Client: A glutamine on one of the target's helices sits at the centre of this site, a NifU N-terminal domain-containing protein facing a nanobody. Here are the sequences.

Target: MNNTLYQEELLEHFKYPRNKKAIANPSFESNLDNPSCGDKVQIQGIITNNVITDLGFSGSGCVISQAAASMLTNHCIGKTVDEVMNLTKDDIFALVGIKLGPTRTKCALLSLQVLQEGLAQQRIKKNT

Starting nanobody: DVQLVESGGGVVQPGGSLRLSCVASGYTSSLYSIGWYRQAPGKEREKVAHIYNFGFTSYADSAKGRFTISRDESKNTVYLQMNSLRPEDTAAYYCRAISRKRFVEYWGQGTLVTVSS

The predicted pose of the binder on its target:
């Protein structure tokens, strides 16, 4: 298999995104822009007993940022908050499956930052 | 434990510039994000600028185009460069950091910025 298969999967997630939806009564909501390329991502989710039971995303931007949001949200439903907070850059690169230059690396990481910030804020609120 | 110490506040005329510094010490390797908040007398504390784990930044609308947040990892220091200051920017400015592992907020003592002629 070659990079063409991964490019097709990335385009498929852009054209047919998983979890591009609003969440009713979310446990958390988070959004962030990437000024370098004008991407915007919002993520909402439901957390029950430290498990992410649903995720939805919205926003606009390049193919990579939207496809990464689709792949990430699909990957994280059913995981614990701690498991998701432990995700790294390399985990996102594995999901996306192609080499990215420095600028597009931020496009791929935007959704992970948005998700982790939302989870962190929800955890802080719960601790107070 | 993490300690945050702000510096660089002072009195400046409208249109002037200041650079705030926040030096972090202690268990800083656990910090997830760090940023600047401000509180004017009689008002709620509000976000000014924030820098995240993967280098993304976020600015309040009132700060966009005038303020720049940056980080020097080697000095455990975050800077807020404030240009084109206005009287409305008069406030106590606080550094805030969040620990990754405990999801605990840390706040500095604040540094006062006064913009007046």
């Amino acid at each position: 298999m070659n990079n063409t298969l991964y490019q097709e999967e990335l385009l498929e997630h852009f054209k047919y995104p998983r979890n591009k939806k609003a969440i009713a009564n979310p446990s958390f909501e988070s959004n962030l822009d990437n000024p370098s390329c004008g991407d915007k991502v919002q993520i909402q989710g439901i957390i029950t007993n430290n498990v992410i039971t649903d995720l939805g995303f919205s926003g606009s931007g390049c193919v990579i940022s939207q496809a990464a949001a689709s792949m990430l949200t699909n990957h994280c439903i059913g995981k614990t908050v701690d498991e998701v907070m432990n995700l790294t850059k390399d985990d996102i690169f594995a999901l996306v499956g192609i080499k990215l230059g420095p600028t597009r690396t931020k496009c791929a990481l935007l959704s992970l930052q948005v998700l982790q910030e939302g989870l962190a804020q929800q955890r802080i609120k719960k601790n107070t | 434990d993490v300690q945050l110490v702000e510096s660089g506040g002072g009195v400046v005329q409208p249109g002037g510039s200041l650079r705030l510094s926040c030096v972090a010490s202690g268990y800083t390797s656990s910090l997830y994000s760090i940023g600047w908040y401000r509180q004017a007398p009689g008002k709620e504390r509000e976000k000014v600028a924030h820098i995240y784990n993967f280098g993304f930044t976020s600015y309040a609308d009132s700060a966009k185009g005038r303020f720049t947040i940056s980080r020097d990892e080697s000095k455990n220091t975050v800077y807020l460069q404030m240009n084109s200051l206005r009287p409305e920017d008069t406030a106590a400015y606080y550094c805030r950091a969040i620990s990754r592992k405990r999801f605990v907020e840390y706040w500095g003592q604040g540094t006062l910025v006064t913009v007046s002629s």

Consultant: That is the target's Gln113, surrounded by the binder's Tyr32 in CDR1 and Tyr52, Asn53, Phe54 and Phe56 in CDR2. CDR3 lies against the target's Met85, Ala120, Arg123 and Ile124. Numbering runs sequentially along each chain, without an antibody scheme. Every structure and outcome here is predicted, and none is measured.

Client: With the starting design as the reference, what happens to binding when the binder carries Gly55 to Ala and Phe56 to Tyr?

Consultant: It is predicted to deteriorate sharply. In the reference, the Gly55 backbone hydrogen-bonds to the target's Lys106, and Phe56 rests against target Asn34, Lys106, Leu109, Leu110 and Gln113. The variant has no reliable pose. An added hydroxyl may suit that leucine-lined patch poorly, but either mutation could be responsible.

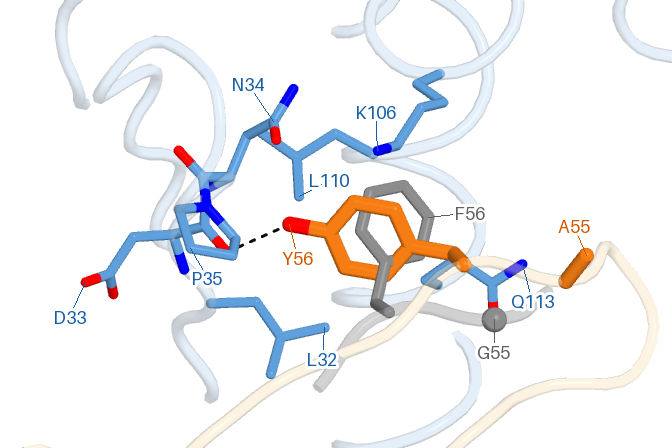
Phe56 to Tyr and Gly55 to Ala near the target's Asn34, Lys106 and Leu110, with old side chains gray, new ones orange and target residues blue. The close-ups each come from a single predicted structure, whose polar contacts are dashed; the text counts only contacts that most of the models share.

Client: Does Asn53 to Tyr with Gly55 to Trp enhance affinity?

Consultant: No, predicted affinity is diminished. These CDR2 residues use their backbones to bond with the target's Gln113 and Lys106. Two large rings might crowd the turn, though the new pose is too uncertain to say.

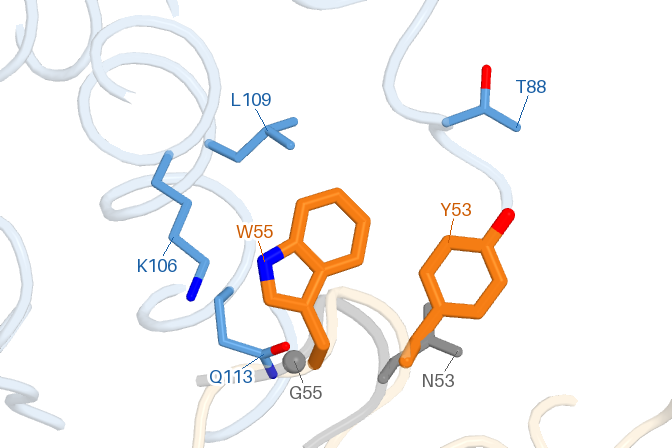
Gly55 to Trp and Asn53 to Tyr beside the target's Lys106, Leu109 and Gln113.

Client: Is Tyr52 to Phe with Phe56 to Glu a gain, a loss or neutral?

Consultant: A large predicted loss. Tyr52 lies against the target's Gln113 and Glu117, and the mutation removes its hydroxyl. Glutamate puts a charge where a ring covered target leucines, which is plausibly costly. No dependable pose emerges.

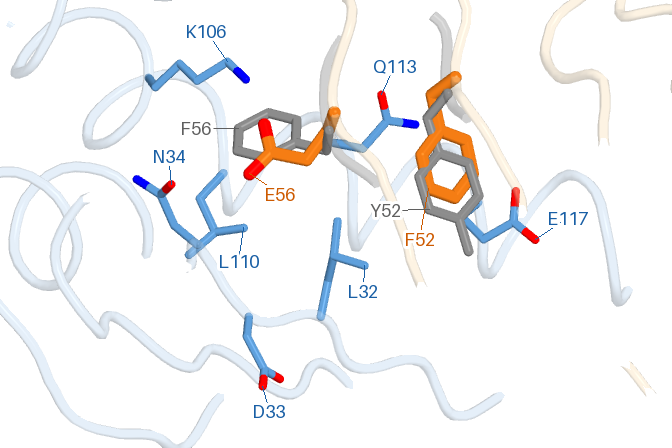
Phe56 to Glu and Tyr52 to Phe, overlaid on the earlier pose, near the target's Leu110, Gln113 and Glu117.

Client: Which way does binding move with Arg100 to Gln and Glu105 to Val, in CDR3?

Consultant: Strongly upward in the prediction, so this becomes the reference. Position 100 still only grazes the target's Met85. Position 105 stays against the target's Ile124, where a nonpolar valine probably fits better than a carboxylate. Elsewhere, the binder's Tyr32 gains a hydrogen bond to target Glu117, and its Asn53 gains bonds to target Gln113 and Gln116. The two mutations share the credit.

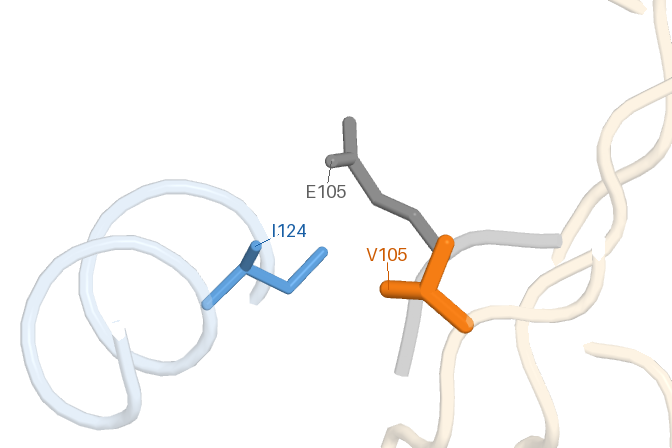
Glu105 to Val next to the target's Ile124.

Client: Is the variant with Asn53 to Asp and Phe54 to Trp stronger or weaker?

Consultant: Much weaker, as modelled, and its placement is uncertain. Aspartate lacks the donor group that asparagine can offer the target's Gln113 and Gln116. Phe54 already fills the space by target Lys89, Leu109 and Leu112, so tryptophan may be too big.

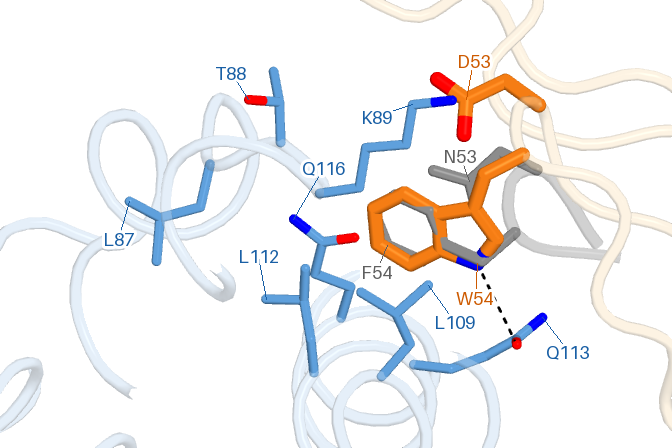
Phe54 to Trp and Asn53 to Asp near the target's Lys89, Leu112, Gln113 and Gln116.

Client: Would Tyr32 to Leu with Phe54 to Leu hurt the binder's grip?

Consultant: No, it is expected to improve greatly, and both mutations carry forward. Position 32 gives up hydrogen bonds to the target's Gln113 and Glu117 and touches only its Gln116. Leu54 covers less than the ring did, keeping target Leu112 and Gln113. The binder's Asn53 loses its bond to target Gln116, but its Gln100 now bonds there, and its Lys101 bonds to target Asn86. Smaller side chains may let CDR3 settle closer.

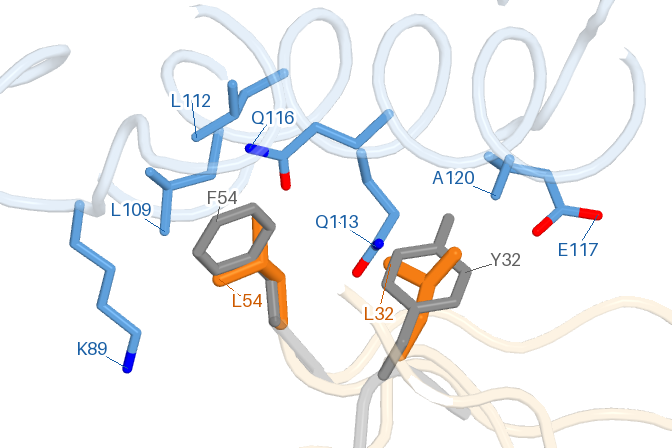
Phe54 to Leu and Tyr32 to Leu along the target's Leu112, Gln113, Gln116 and Glu117.

Client: What happens with Leu54 to Phe and Phe103 to Tyr?

Consultant: Binding probably deteriorates a great deal. Tyr103 keeps the packing on the target's Met85, Ala120 and Arg123 and adds a hydrogen bond to its Asp82. However, Phe54 loses contact with target Gln113, the binder's Asn53 trades its side-chain bond there for a backbone one, and Lys101 loses its bond to target Asn86. This fits a preference for leucine at 54, without isolating it.

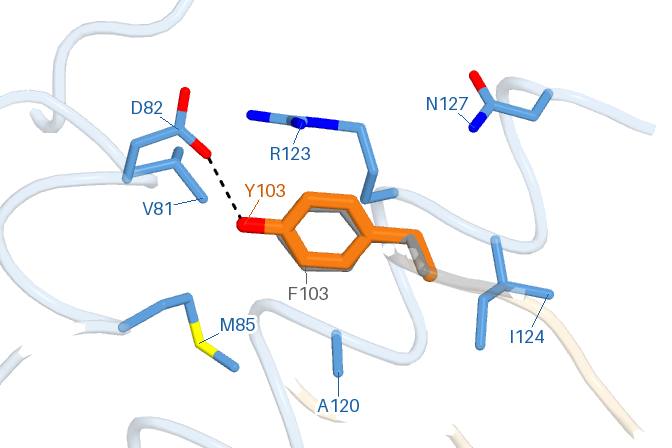
Phe103 to Tyr among the target's Asp82, Met85, Ala120 and Arg123.

Client: Is affinity enhanced by the binder's Leu32 to Ser with Gly55 to Ala?

Consultant: No, it is predicted to be greatly diminished. Serine has no lasting contact where leucine met the target's Gln116, and the binder's Gln100 and Lys101 lose their bonds to target Gln116 and Asn86. Ala55 keeps the backbone bond to target Lys106, so I suspect position 32 needs some bulk, though the alanine may contribute.

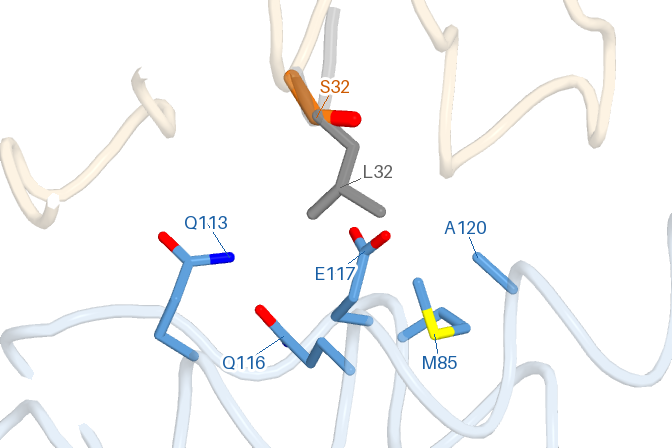
The binder's Leu32 to Ser near the target's Met85, Gln116 and Glu117.

Client: How would you label Thr57 to Gly with Arg96 to Leu?

Consultant: As a large computed loss. Position 57 in CDR2 only brushes the target's Leu32 either way. Arg96 in CDR3 hardly reached target Gln121, whereas leucine packs against target Ile124, and the binder's Lys47 gains a salt bridge to target Glu117. Yet Gly55 and Gln100 lose their bonds to target Lys106 and Met85. The binder may be shifting toward new contacts at the expense of better ones.

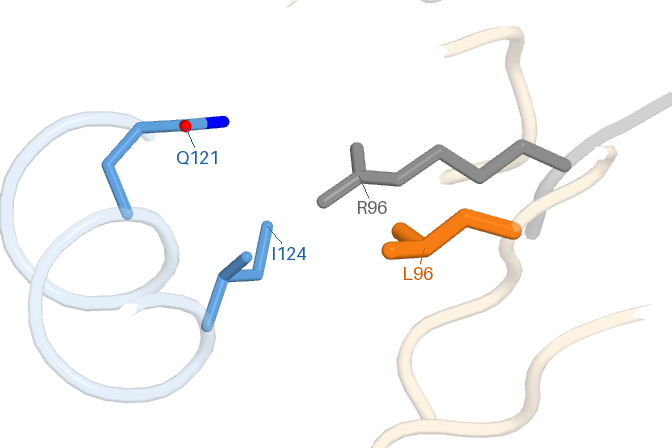
Arg96 to Leu beside the target's Gln121 and Ile124.

Client: What is the direction for Asn53 to Ile with Gln100 to Arg?

Consultant: Steeply downward, by prediction. Isoleucine's side chain cannot hydrogen-bond to the target's Gln113. Arginine loses the bonds that Gln100 made to target Gln116 and the Met85 backbone, and Lys101 loses its bond to target Asn86. Both sites appear to suit a neutral amide.

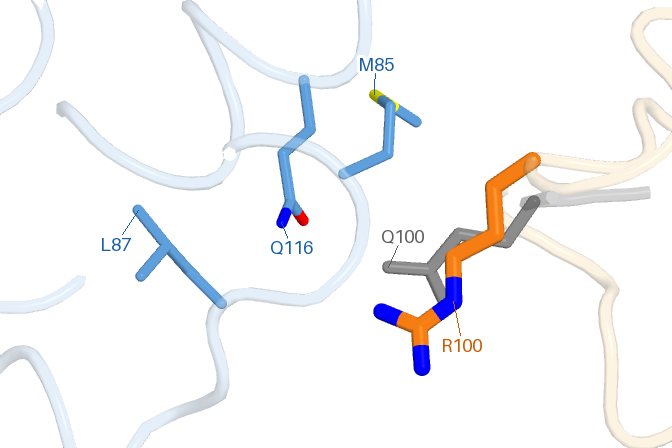
Gln100 to Arg near the target's Met85, Leu87 and Gln116.

Client: Is Tyr52 to Phe with Asn53 to Gly stronger or weaker than the reference?

Consultant: Predicted to be far weaker. Phe52 keeps the packing on the target's Leu32, Gln113 and Glu117, while Gly53 forfeits the hydrogen bond to target Gln113. That points toward the asparagine, although the missing hydroxyl could also matter.

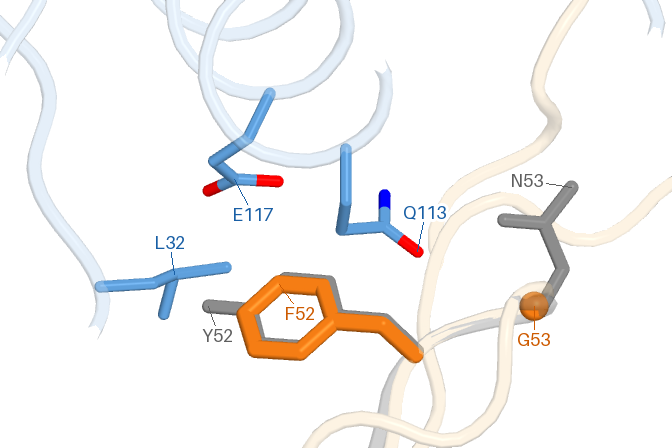
Tyr52 to Phe and Asn53 to Gly facing the target's Leu32, Gln113 and Glu117.

Client: Would Ser33 to Tyr with Ile98 to Val hurt the grip?

Consultant: No, predicted binding improves, making this the reference. In CDR1, Ser33 had no persistent contact, and tyrosine just reaches the target's Glu117. In CDR3, Val98 stays on target Ile124 as isoleucine did. The binder's Tyr52 gains a hydrogen bond to target Glu117, which may explain the improvement better than either direct contact.

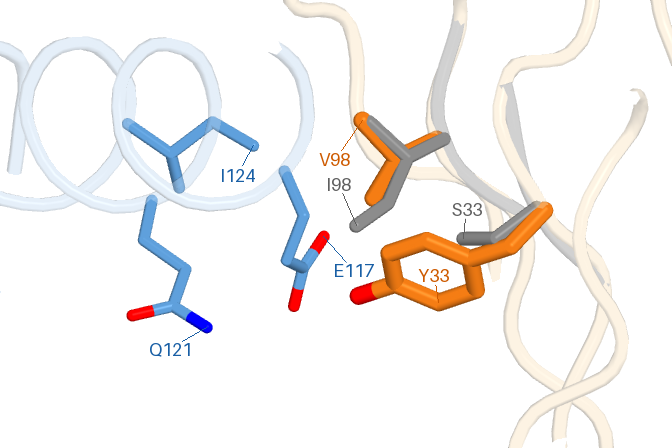
Ile98 to Val and Ser33 to Tyr by the target's Glu117, Gln121 and Ile124.

Client: What happens with Tyr33 to Phe and Val105 to Ala?

Consultant: Binding probably stays level, so the reference stands. Phe33 lies more fully against the target's Glu117 and Gln121, and Ala105 still meets its Ile124. The binder's His50 and Arg96 add hydrogen bonds to target Glu117 and Gln121. The contacts don't explain why this brings no net benefit.

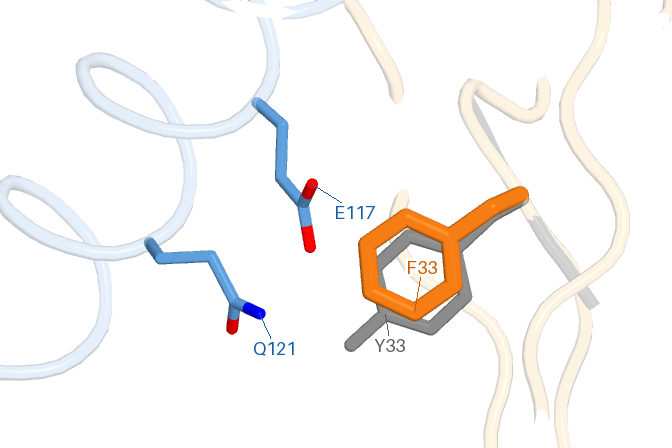
Tyr33 to Phe beside the target's Glu117 and Gln121.

Client: Does Asn53 to Asp with Gly55 to Glu enhance affinity?

Consultant: No, the expected affinity is much lower, with no trustworthy pose. Two acids enter the turn that bonded to the target's Gln113 and Lys106. Nearby target lysines evidently do not compensate, perhaps because the turn depends on asparagine's amide and glycine's flexibility.

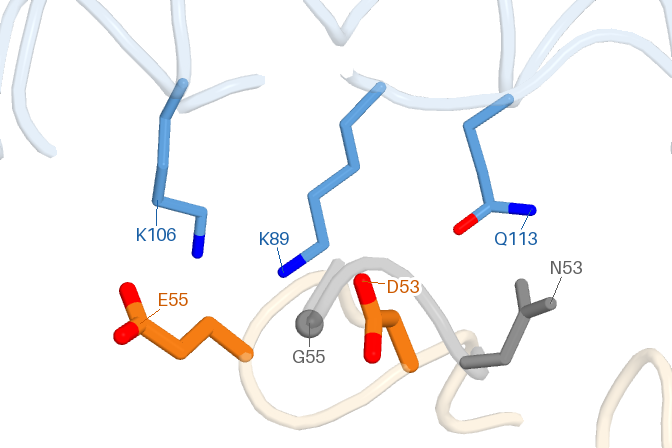
Gly55 to Glu and Asn53 to Asp, overlaid on the earlier pose, near the target's Lys89, Lys106 and Gln113.

Client: Is Tyr52 to Thr with Lys101 to Thr a gain, a loss or neutral?

Consultant: A heavy predicted loss. Thr52 bonds to the target's Gln113 but no longer reaches its Leu32 or Glu117, and the binder's Asn53 and Leu54 lose their own bonds to that glutamine. Thr101 scarcely meets target Asn86, where lysine packed. Both threonines seem too short for these sites.

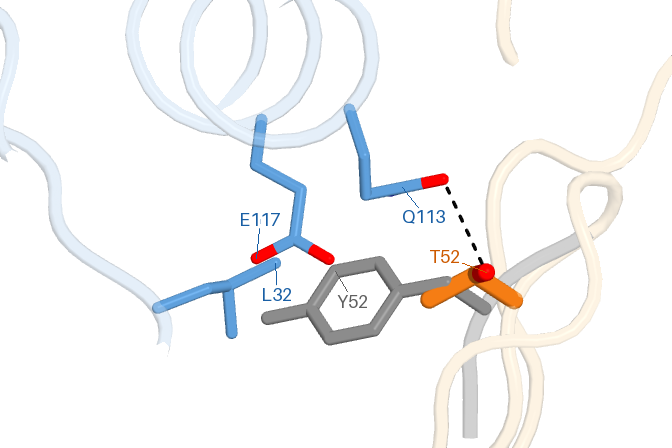
Tyr52 to Thr near the target's Leu32, Gln113 and Glu117.

Client: Which way does binding go with Tyr33 to Met and Phe56 to Arg?

Consultant: Far downward in the prediction, and the pose is unresolved. Tyr33 only skimmed the target's Glu117, while Phe56 was well seated on target Leu109 and Leu110. A positive charge there, beside target Lys106, is the likelier cause.

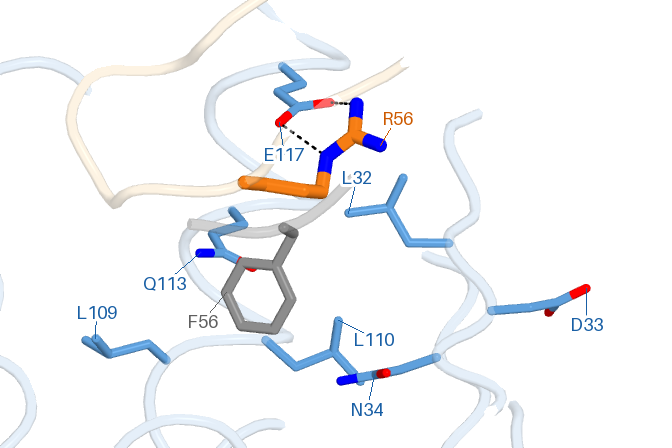
Phe56 to Arg near the target's Asn34, Leu109, Leu110 and Gln113.

Client: Which design is best overall?

Consultant: The one carrying Tyr32 to Leu, Ser33 to Tyr, Phe54 to Leu, Ile98 to Val, Arg100 to Gln and Glu105 to Val. It is predicted to bind far better than the start, with a confidently modelled interface.

Final nanobody: DVQLVESGGGVVQPGGSLRLSCVASGYTSSLLYIGWYRQAPGKEREKVAHIYNLGFTSYADSAKGRFTISRDESKNTVYLQMNSLRPEDTAAYYCRAVSQKRFVVYWGQGTLVTVSS

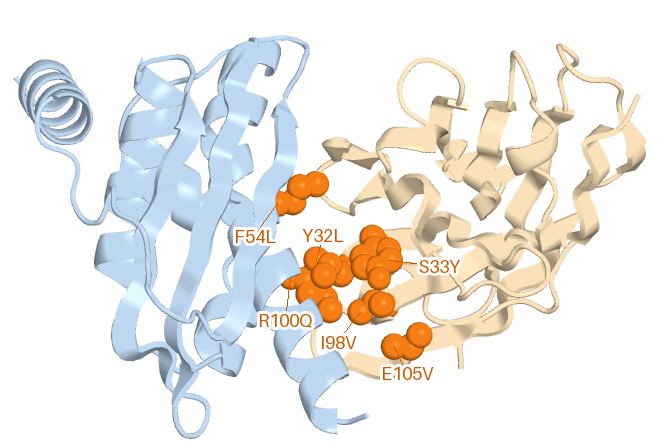
The whole final complex, with the target pale blue, the binder pale orange and side chains that differ from the start as orange spheres.

Client: What does this target want from a binder?

Consultant: The predictions favor a CDR2 fitted around the target's Gln113. Tyr52 packs there and bonds to target Glu117, Asn53 supplies an amide, Leu54 gives moderate nonpolar bulk, Gly55 bonds through its backbone to target Lys106, and Phe56 covers target Leu109 and Leu110.

They also favor leucine at binder position 32 and glutamine at 100, both meeting target Gln116, with Lys101 by target Asn86 and Phe103 on target Met85, Ala120 and Arg123. Small nonpolar side chains at 98 and 105 suit target Ile124, and either tyrosine or phenylalanine seems acceptable at 33.

They argue against replacing Tyr52, Asn53, Gly55 or Phe56, especially with charged residues in that turn, and against large rings at 54 or new contacts that displace established hydrogen bonds. Since the mutations all come in pairs, each single-position preference remains an inference.